The target is an Actinomyces 8-oxo-dGTP diphosphatase: MLETRRARPGRLVVAAAVLDRLPNAAKTDADRASTAFSPATAPQSAATPDLSPTHAAPRTLLCAARSYPAEHAGQYEFPGGKVEPGETPTAALMRELAEELNLRVRLGAEVLPSPDLAVPPTRAVMPPGAPPGGNRCSDRVANGHVQTGAEAAVAAFPGDDRPAWPAMHGYRMRVWLAEPVGTPPHLGDAHAALRWVPLDEVGALPWLPADRPILEAIRCLLAHTR

The starting design is an 80-residue minibinder: MLSKKEKLDELKKIYREIDNAIVEFFLGQKKRVLELLAGSLSEEEREEVKDAFNDMMNAAQDENDALFILLEKIVEKEKN

The two are predicted to dock like this:
């Protein structure tokens, strides 16, 4: 078997698993004030757990079918996009959701990759001070060095310090839970359909293959937080 | 006469146009090669070809990032 073909880390992309609501563990003090715990009439149920987690539990996921390219049209994905120079991952995600779906969100927990799928962050793959990757850098080194693309990528993306999911085209993807704030999402050019799908039915959709492990991690995360 | 902010906005637009062109070109050529050689590649060879195209595309995207960073620094140095 020929050994690794890649020294170059893949580009970072970000995505959101947009739920109708975040789990109660991600909604903190403000949400506790809004329950039907009317002081005078709140039933005292010593044996019954607090109903707020049950009533606040997420029920549906926003599922977005891709418009393009043709080989992926109609396959479902988590909405998001590439991180651009100078952006933090979460700033990029907020920008992408606004651009694609006209959607503002409150971000919850990051959905971390399982250890067997995790792609290491750029810093773990490219040690500090490593020589420039392949390049035309000999003419740049004549006076001192000018950053290569790989060095510039590391410097421009300081938030690329966490493990990521493998994604299409050799990209690396980080995913967050989210919930809408304000207006509902709008269908834009990137997507052929938007559907709020019950969490127990989402697995039946034709997901991008790389996204299926992420979907399973989300379901496990939500089962753990109840 | 464009302000610094207007110049940076135009450079970001150019950056995104270049990024989109890189992705479109490399994904298109990858598809063409894989279709041309569909009967000739083992599964391992198919994955190696995909990985090579993905690496080239990501490298070109990294160079576009570096170019934008350079241009941004140049504009920020202006006395206006």
């Amino acid at each position: 078997m020929l050994e690794t073909r890649r020294a170059r880390p893949g580009r970072l992309v970000v995505a959101a698993a947009v739920l109708d609501r975040l789990p109660n563990a991600a909604k903190t003090d403000a949400d506790r004030a809004s329950t039907a715990f009317s002081p005078a009439t709140a039933p005292q149920s010593a044996a019954t757990p607090d109903l707020s987690p049950t009533h606040a539990a997420p029920r549906t996921l926003l599922c977005a079918a891709r418009s393009y390219p043709a080989e992926h049209a109609g396959q479902y994905e988590f909405p998001g996009g590439k991180v651009e120079p100078g952006e933090t991952p979460t700033a990029a995600l907020m920008r992408e959701l606004a651009e694609e779906l006209n959607l503002r969100v409150r971000l919850g927990a990051e959905v971390l990759p399982s250890p067997d799928l995790a792609v290491p962050p750029t810093r773990a793959v490219m040690p500090p001070g490593a020589p420039p990757g392949g390049n035309r850098c000999s003419d740049r080194v004549a006076n001192g060095h000018v950053q290569t693309g790989a060095e510039a990528a590391v410097a421009a993306f300081p938030g690329d310090d966490r493990p990521a999911w493998p994604a299409m085209h050799g990209y690396r993807m980080r995913v967050w839970l989210a919930e809408p704030v304000g207006t509902p999402p709008h269908l834009g050019d990137a997507h052929a359909a938007l559907r709020w799908v019950p969490l127990d039915e989402v697995g039946a959709l034709p997901w991008l293959p790389a996204d299926r492990p992420i979907l399973e991690a989300i379901r496990c995360l939500l089962a753990h937080t109840r | 006469m464009l302000s610094k902010k207007e110049k940076l906005d135009e450079l970001k637009k150019i950056y995104r146009e270049i990024d989109n062109a890189i992705v479109e070109f490399f994904l298109g050529q990858k598809k063409r090669v894989l279709e041309l050689l569909a009967g000739s590649l083992s599964e391992e060879e198919r994955e190696e070809v995909k990985d090579a195209f993905n690496d080239m595309m990501n490298a070109a995207q990294d160079e576009n990032d570096a170019l934008f960073i350079l241009l941004e620094k140049i504009v920020e140095k202006e006395k206006n």

Two binder helices cover a site made largely of loops. Helix 1 meets the target's K82, E84 and E99, while helix 2 runs past its R6, R8, R11 and Y171. Both touch target P85 and H169. All structures and binding effects here come from computational prediction, not from laboratory measurement. Each round makes replacements in the parent, the best design so far.

## Round 1: Two aromatics

Problem: How does the variant with R16Y in helix 1 and M57W in helix 2 rank against the parent?

Solution: Far below it in predicted binding. Binder R16 forms salt bridges with target E84 and E99, and M57 rests against target H169 and Y171. The variant cannot be placed reliably. Lost charge pairing or excess bulk could be responsible, but neither is tested alone.

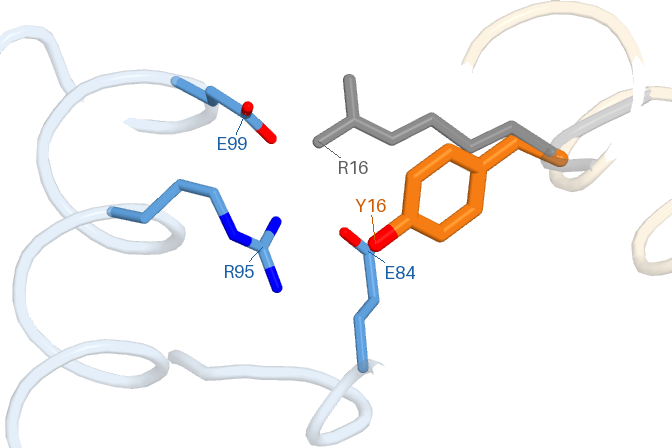
R16Y overlaid on the parent's pose near target E84, R95 and E99, with the old side chain gray, the new one orange and target residues blue. Dashes in these pictures mark polar contacts in a single prediction; the text follows the consensus of the predictions, so the two can differ.

## Round 2: Two glutamines

Problem: Do K12Q and L27Q, both in helix 1, make a weaker binder?

Solution: Yes, a much weaker one in the model. Position 12 trades its salt bridge with target E84 for a hydrogen bond. Binder Q27 stays against target H169 and adds a hydrogen bond, while binder N58 loses its bonds to the target backbone. The missing charge may matter, though either replacement could be responsible.

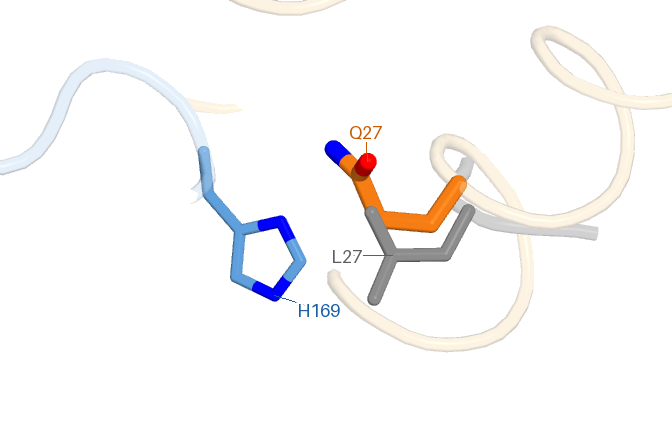
L27Q beside target H169.

## Round 3: Position 19

Problem: Does D19T in helix 1 compromise binding?

Solution: Yes, predicted binding suffers badly. The salt bridge to target K82 disappears, and the binder shifts, bringing T19 against target L187. Binder N58 and Q61 lose hydrogen bonds too, suggesting that the aspartate helps position the whole interface.

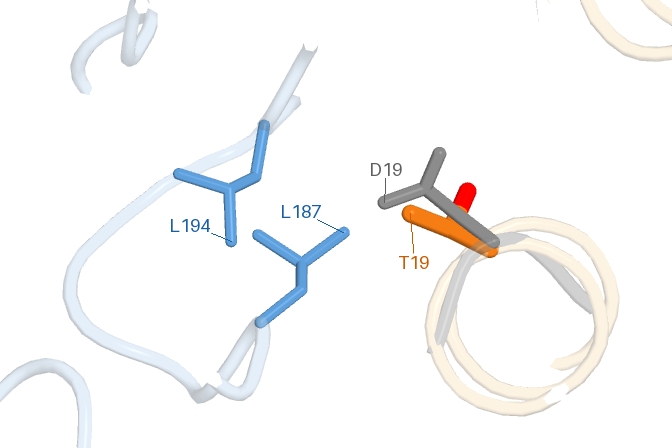
D19T near target L187 and L194, with the old binder overlaid on the new pose.

## Round 4: Positions 23 and 27

Problem: Do V23E and L27I in helix 1 hurt or help?

Solution: They are predicted to help, and this variant becomes the parent. Where valine only grazes target K82 and Y171, glutamate forms a salt bridge with the lysine and both packs against and hydrogen-bonds to the tyrosine. Binder I27 keeps the contact with target H169.

Elsewhere, binder K30 and K31 engage target H169 and E71 respectively, although binder N58 loses its backbone bonds. Placing an acid beside a positive charge and a hydroxyl plausibly helps, but this round cannot divide the credit.

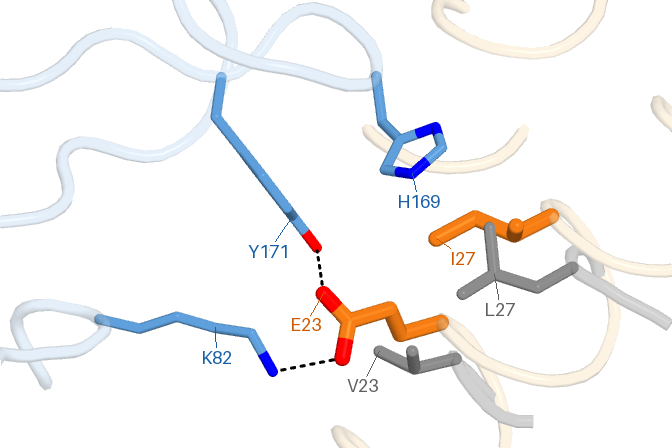
V23E and L27I with target K82, H169 and Y171.

## Round 5: Position 68

Problem: What does F68A in helix 2 do to binding?

Solution: Computed binding is about the same, so the parent stays. Alanine gives up the ring's packing against target P85, a contact that appears dispensable.

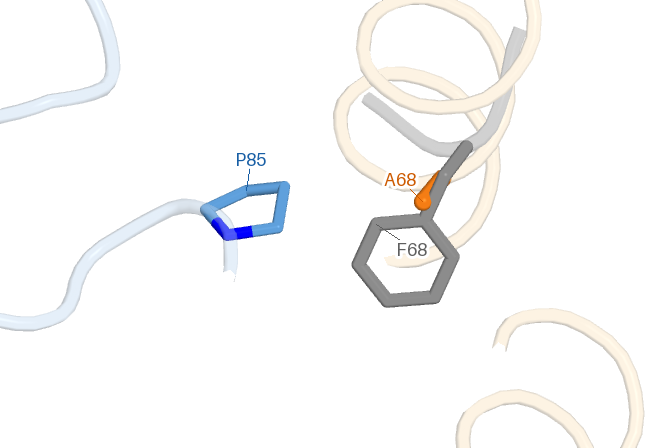
F68A beside target P85.

## Round 6: Glutamine and leucine

Problem: What is the expected outcome of E23Q and I27L?

Solution: Probably diminished binding. Binder Q23 hydrogen-bonds to target K82 and Y171 but cannot form a salt bridge, while L27 still touches target H169. The lost charge is the likelier cause, although the replacements come together.

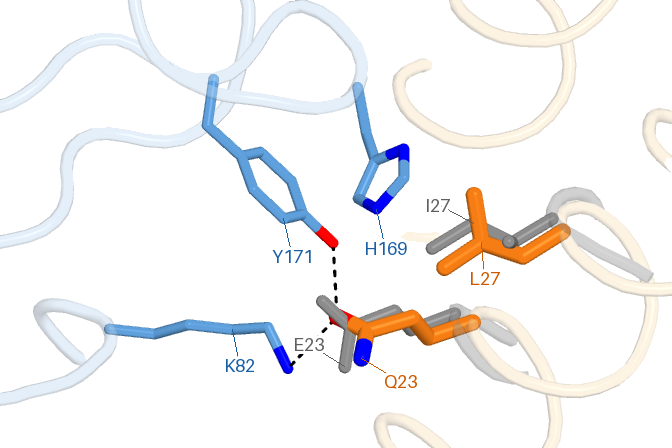
E23Q and I27L with target K82, H169 and Y171.

## Round 7: Positions 63 and 65

Problem: Where does the helix 2 variant with E63I and D65N rank?

Solution: Roughly level with the parent in predicted binding, and it is not kept. Position 63 loses a hydrogen bond to the backbone of target G149. Position 65 still touches target P85 but loses the salt bridge to R11 and packing against F157. The contacts do not explain why this costs so little.

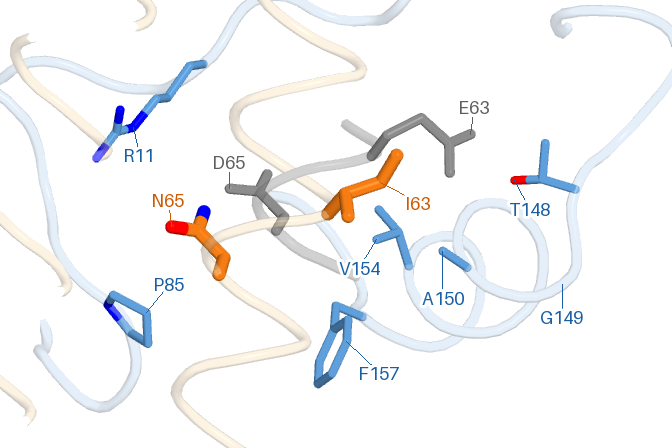
E63I and D65N near target R11, P85, G149 and F157.

## Round 8: Position 23

Problem: Does E23V alone make a weaker binder?

Solution: Yes, the model finds it weaker. Valine again only brushes target K82 and Y171. With binder I27 held fixed, this isolates the glutamate's contribution, which presumably comes from its salt bridge and its contacts with the tyrosine.

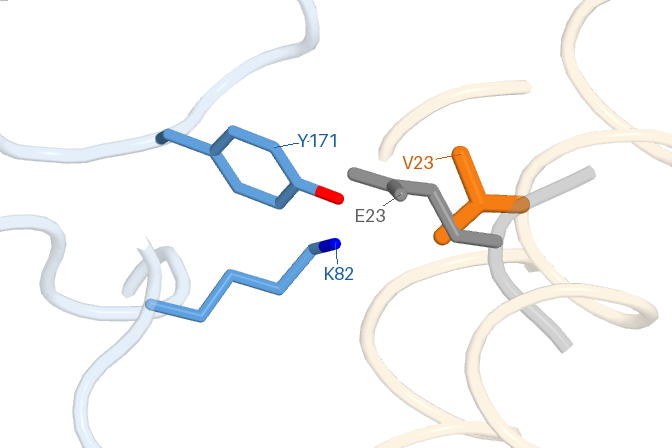
E23V beside target K82 and Y171.

## Round 9: Positions 27 and 31

Problem: Do I27W and K31Q in helix 1 compromise binding?

Solution: Yes, predicted binding falls. Tryptophan keeps touching target H169 and hydrogen-bonds to target E71, but position 31 loses its salt bridge to that glutamate. Binder K30 also lets go of H169. The new contacts may not repay those losses.

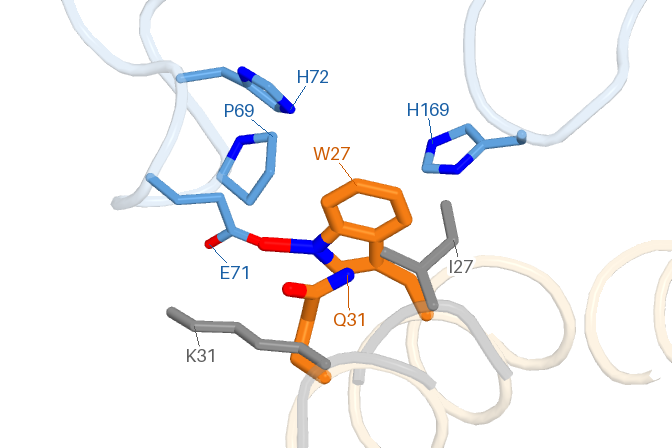
I27W and K31Q near target E71 and H169.

## Round 10: Positions 59 and 69

Problem: Do A59K and I69Y in helix 2 hurt or help?

Solution: Neither, by prediction, so the parent stands. Position 59 swaps packing against target R8 for a glancing touch on R5. Tyrosine leaves target A152, keeps A156 and adds P85, G86 and A155, while binder F68 loses P85. The wider reach brings no evident net benefit.

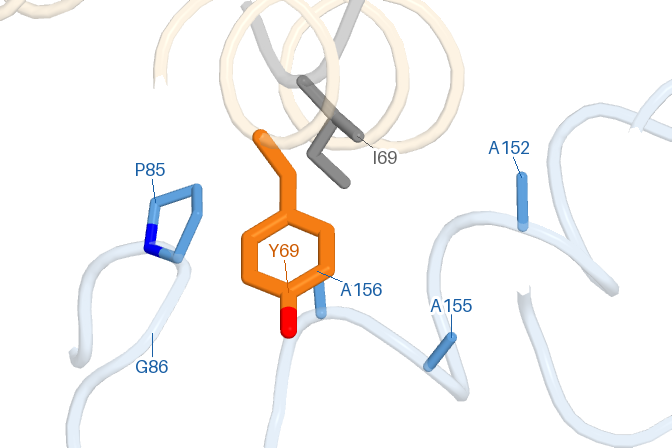
I69Y among target P85, G86, A152, A155 and A156.

## Round 11: Position 70

Problem: What consequence does L70W in helix 2 have?

Solution: Essentially none for modelled binding, and it is dropped. Neither side chain makes lasting contact with the target, which probably explains the tolerance.

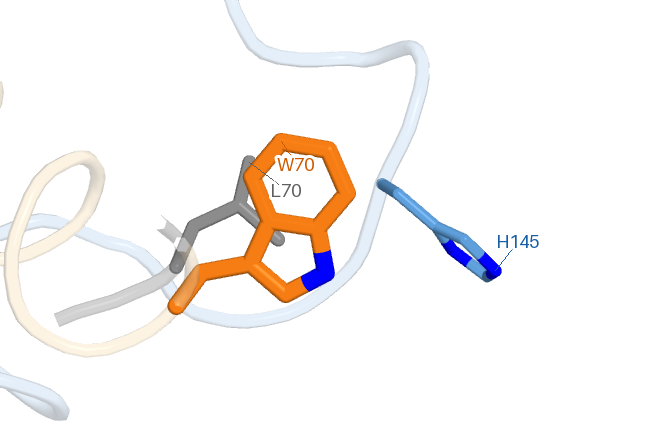
L70W with target H145.

## Round 12: Positions 52 and 61

Problem: What should we expect from A52L and Q61Y in helix 2?

Solution: Probably unchanged binding, so neither is kept. Position 52 loses a faint contact with target R5. Binder Y61 retains the hydrogen bond to target Y171, adds one to K82 and packs against R11 and Y171. Meanwhile, binder D65 loses its salt bridge and binder E23 its packing, so gains and losses may cancel.

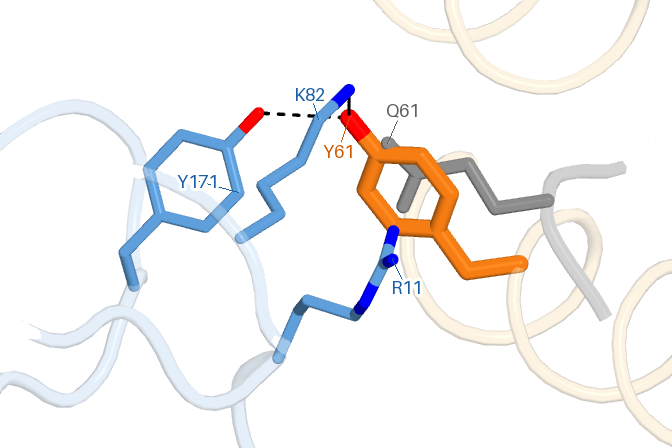
Q61Y with target R11, K82 and Y171.

## Round 13: Positions 62 and 70

Problem: How does the helix 2 variant with D62H and L70E rank?

Solution: About level in predicted binding, leaving the parent in place. Histidine keeps touching target A153 but gives up the salt bridge to target R8, which seems inessential here. Position 70 still has no stable partner.

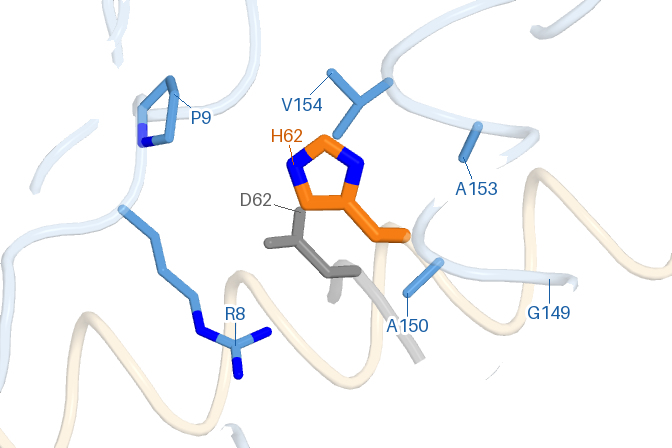
D62H near target R8, G149 and A153.

## Round 14: Position 58

Problem: Does N58H in helix 2 make a weaker binder?

Solution: No, it is predicted to make a stronger one, which becomes the parent. Asparagine only skims the target loop from R8 to R11. Histidine nestles against target G10, R11, G170 and Y171, and hydrogen-bonds to the backbone of R11 and H169. Its larger, polar ring appears to fill the space between two target segments while bonding to both.

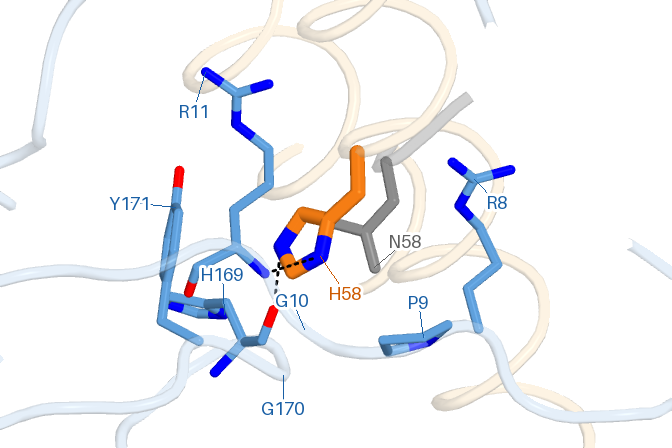
N58H among target G10, R11, H169, G170 and Y171.

## Round 15: Position 63

Problem: Does E63D in helix 2 compromise binding?

Solution: No, it roughly matches the parent in the model, and is not kept. Glutamate touches target G149 and hydrogen-bonds to the backbone of A150. The shorter aspartate holds neither contact, suggesting, as in round 7, that this position contributes little.

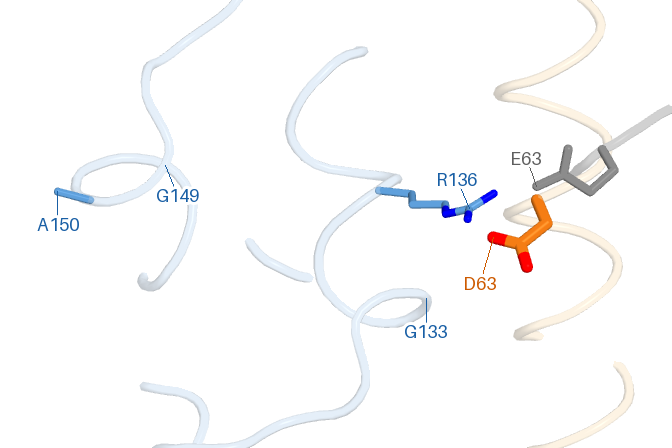
E63D near target G149 and A150.

## What this target wants

The best design overall carries V23E, L27I and N58H. It is predicted to bind far better than the start, with a confidently modelled interface.

Its sequence is: MLSKKEKLDELKKIYREIDNAIEEFFIGQKKRVLELLAGSLSEEEREEVKDAFNDMMHAAQDENDALFILLEKIVEKEKN

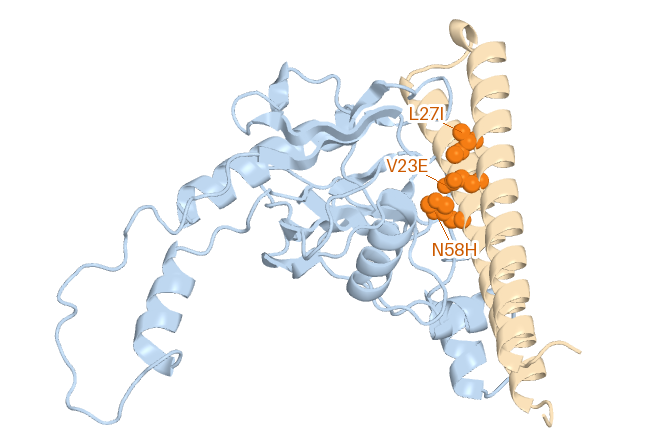
The final complex, with the target pale blue, the binder pale orange and the V23E, L27I and N58H side chains as orange spheres.

On helix 1, the predictions favor complementary charges. Acids at binder positions 19 and 23 pair with target K82, and the latter also reaches target Y171. Binder K12 and R16, facing target E84 and E99, are probably best left positive, and a medium aliphatic residue at 27 suits target H169, though that evidence comes only from paired replacements.

On helix 2, they favor histidine at 58, which combines close packing with hydrogen bonds to the target backbone. Binder M57 and Q61 sit alongside it against target Y171. Positions 52, 59, 61, 62, 63, 65, 68, 69 and 70 tolerate the replacements tried without clear gain.

The predictions argue against neutralizing helix 1's charged contacts and suggest caution with large aromatics at 16, 27 and 57, each of which appears in a losing pair.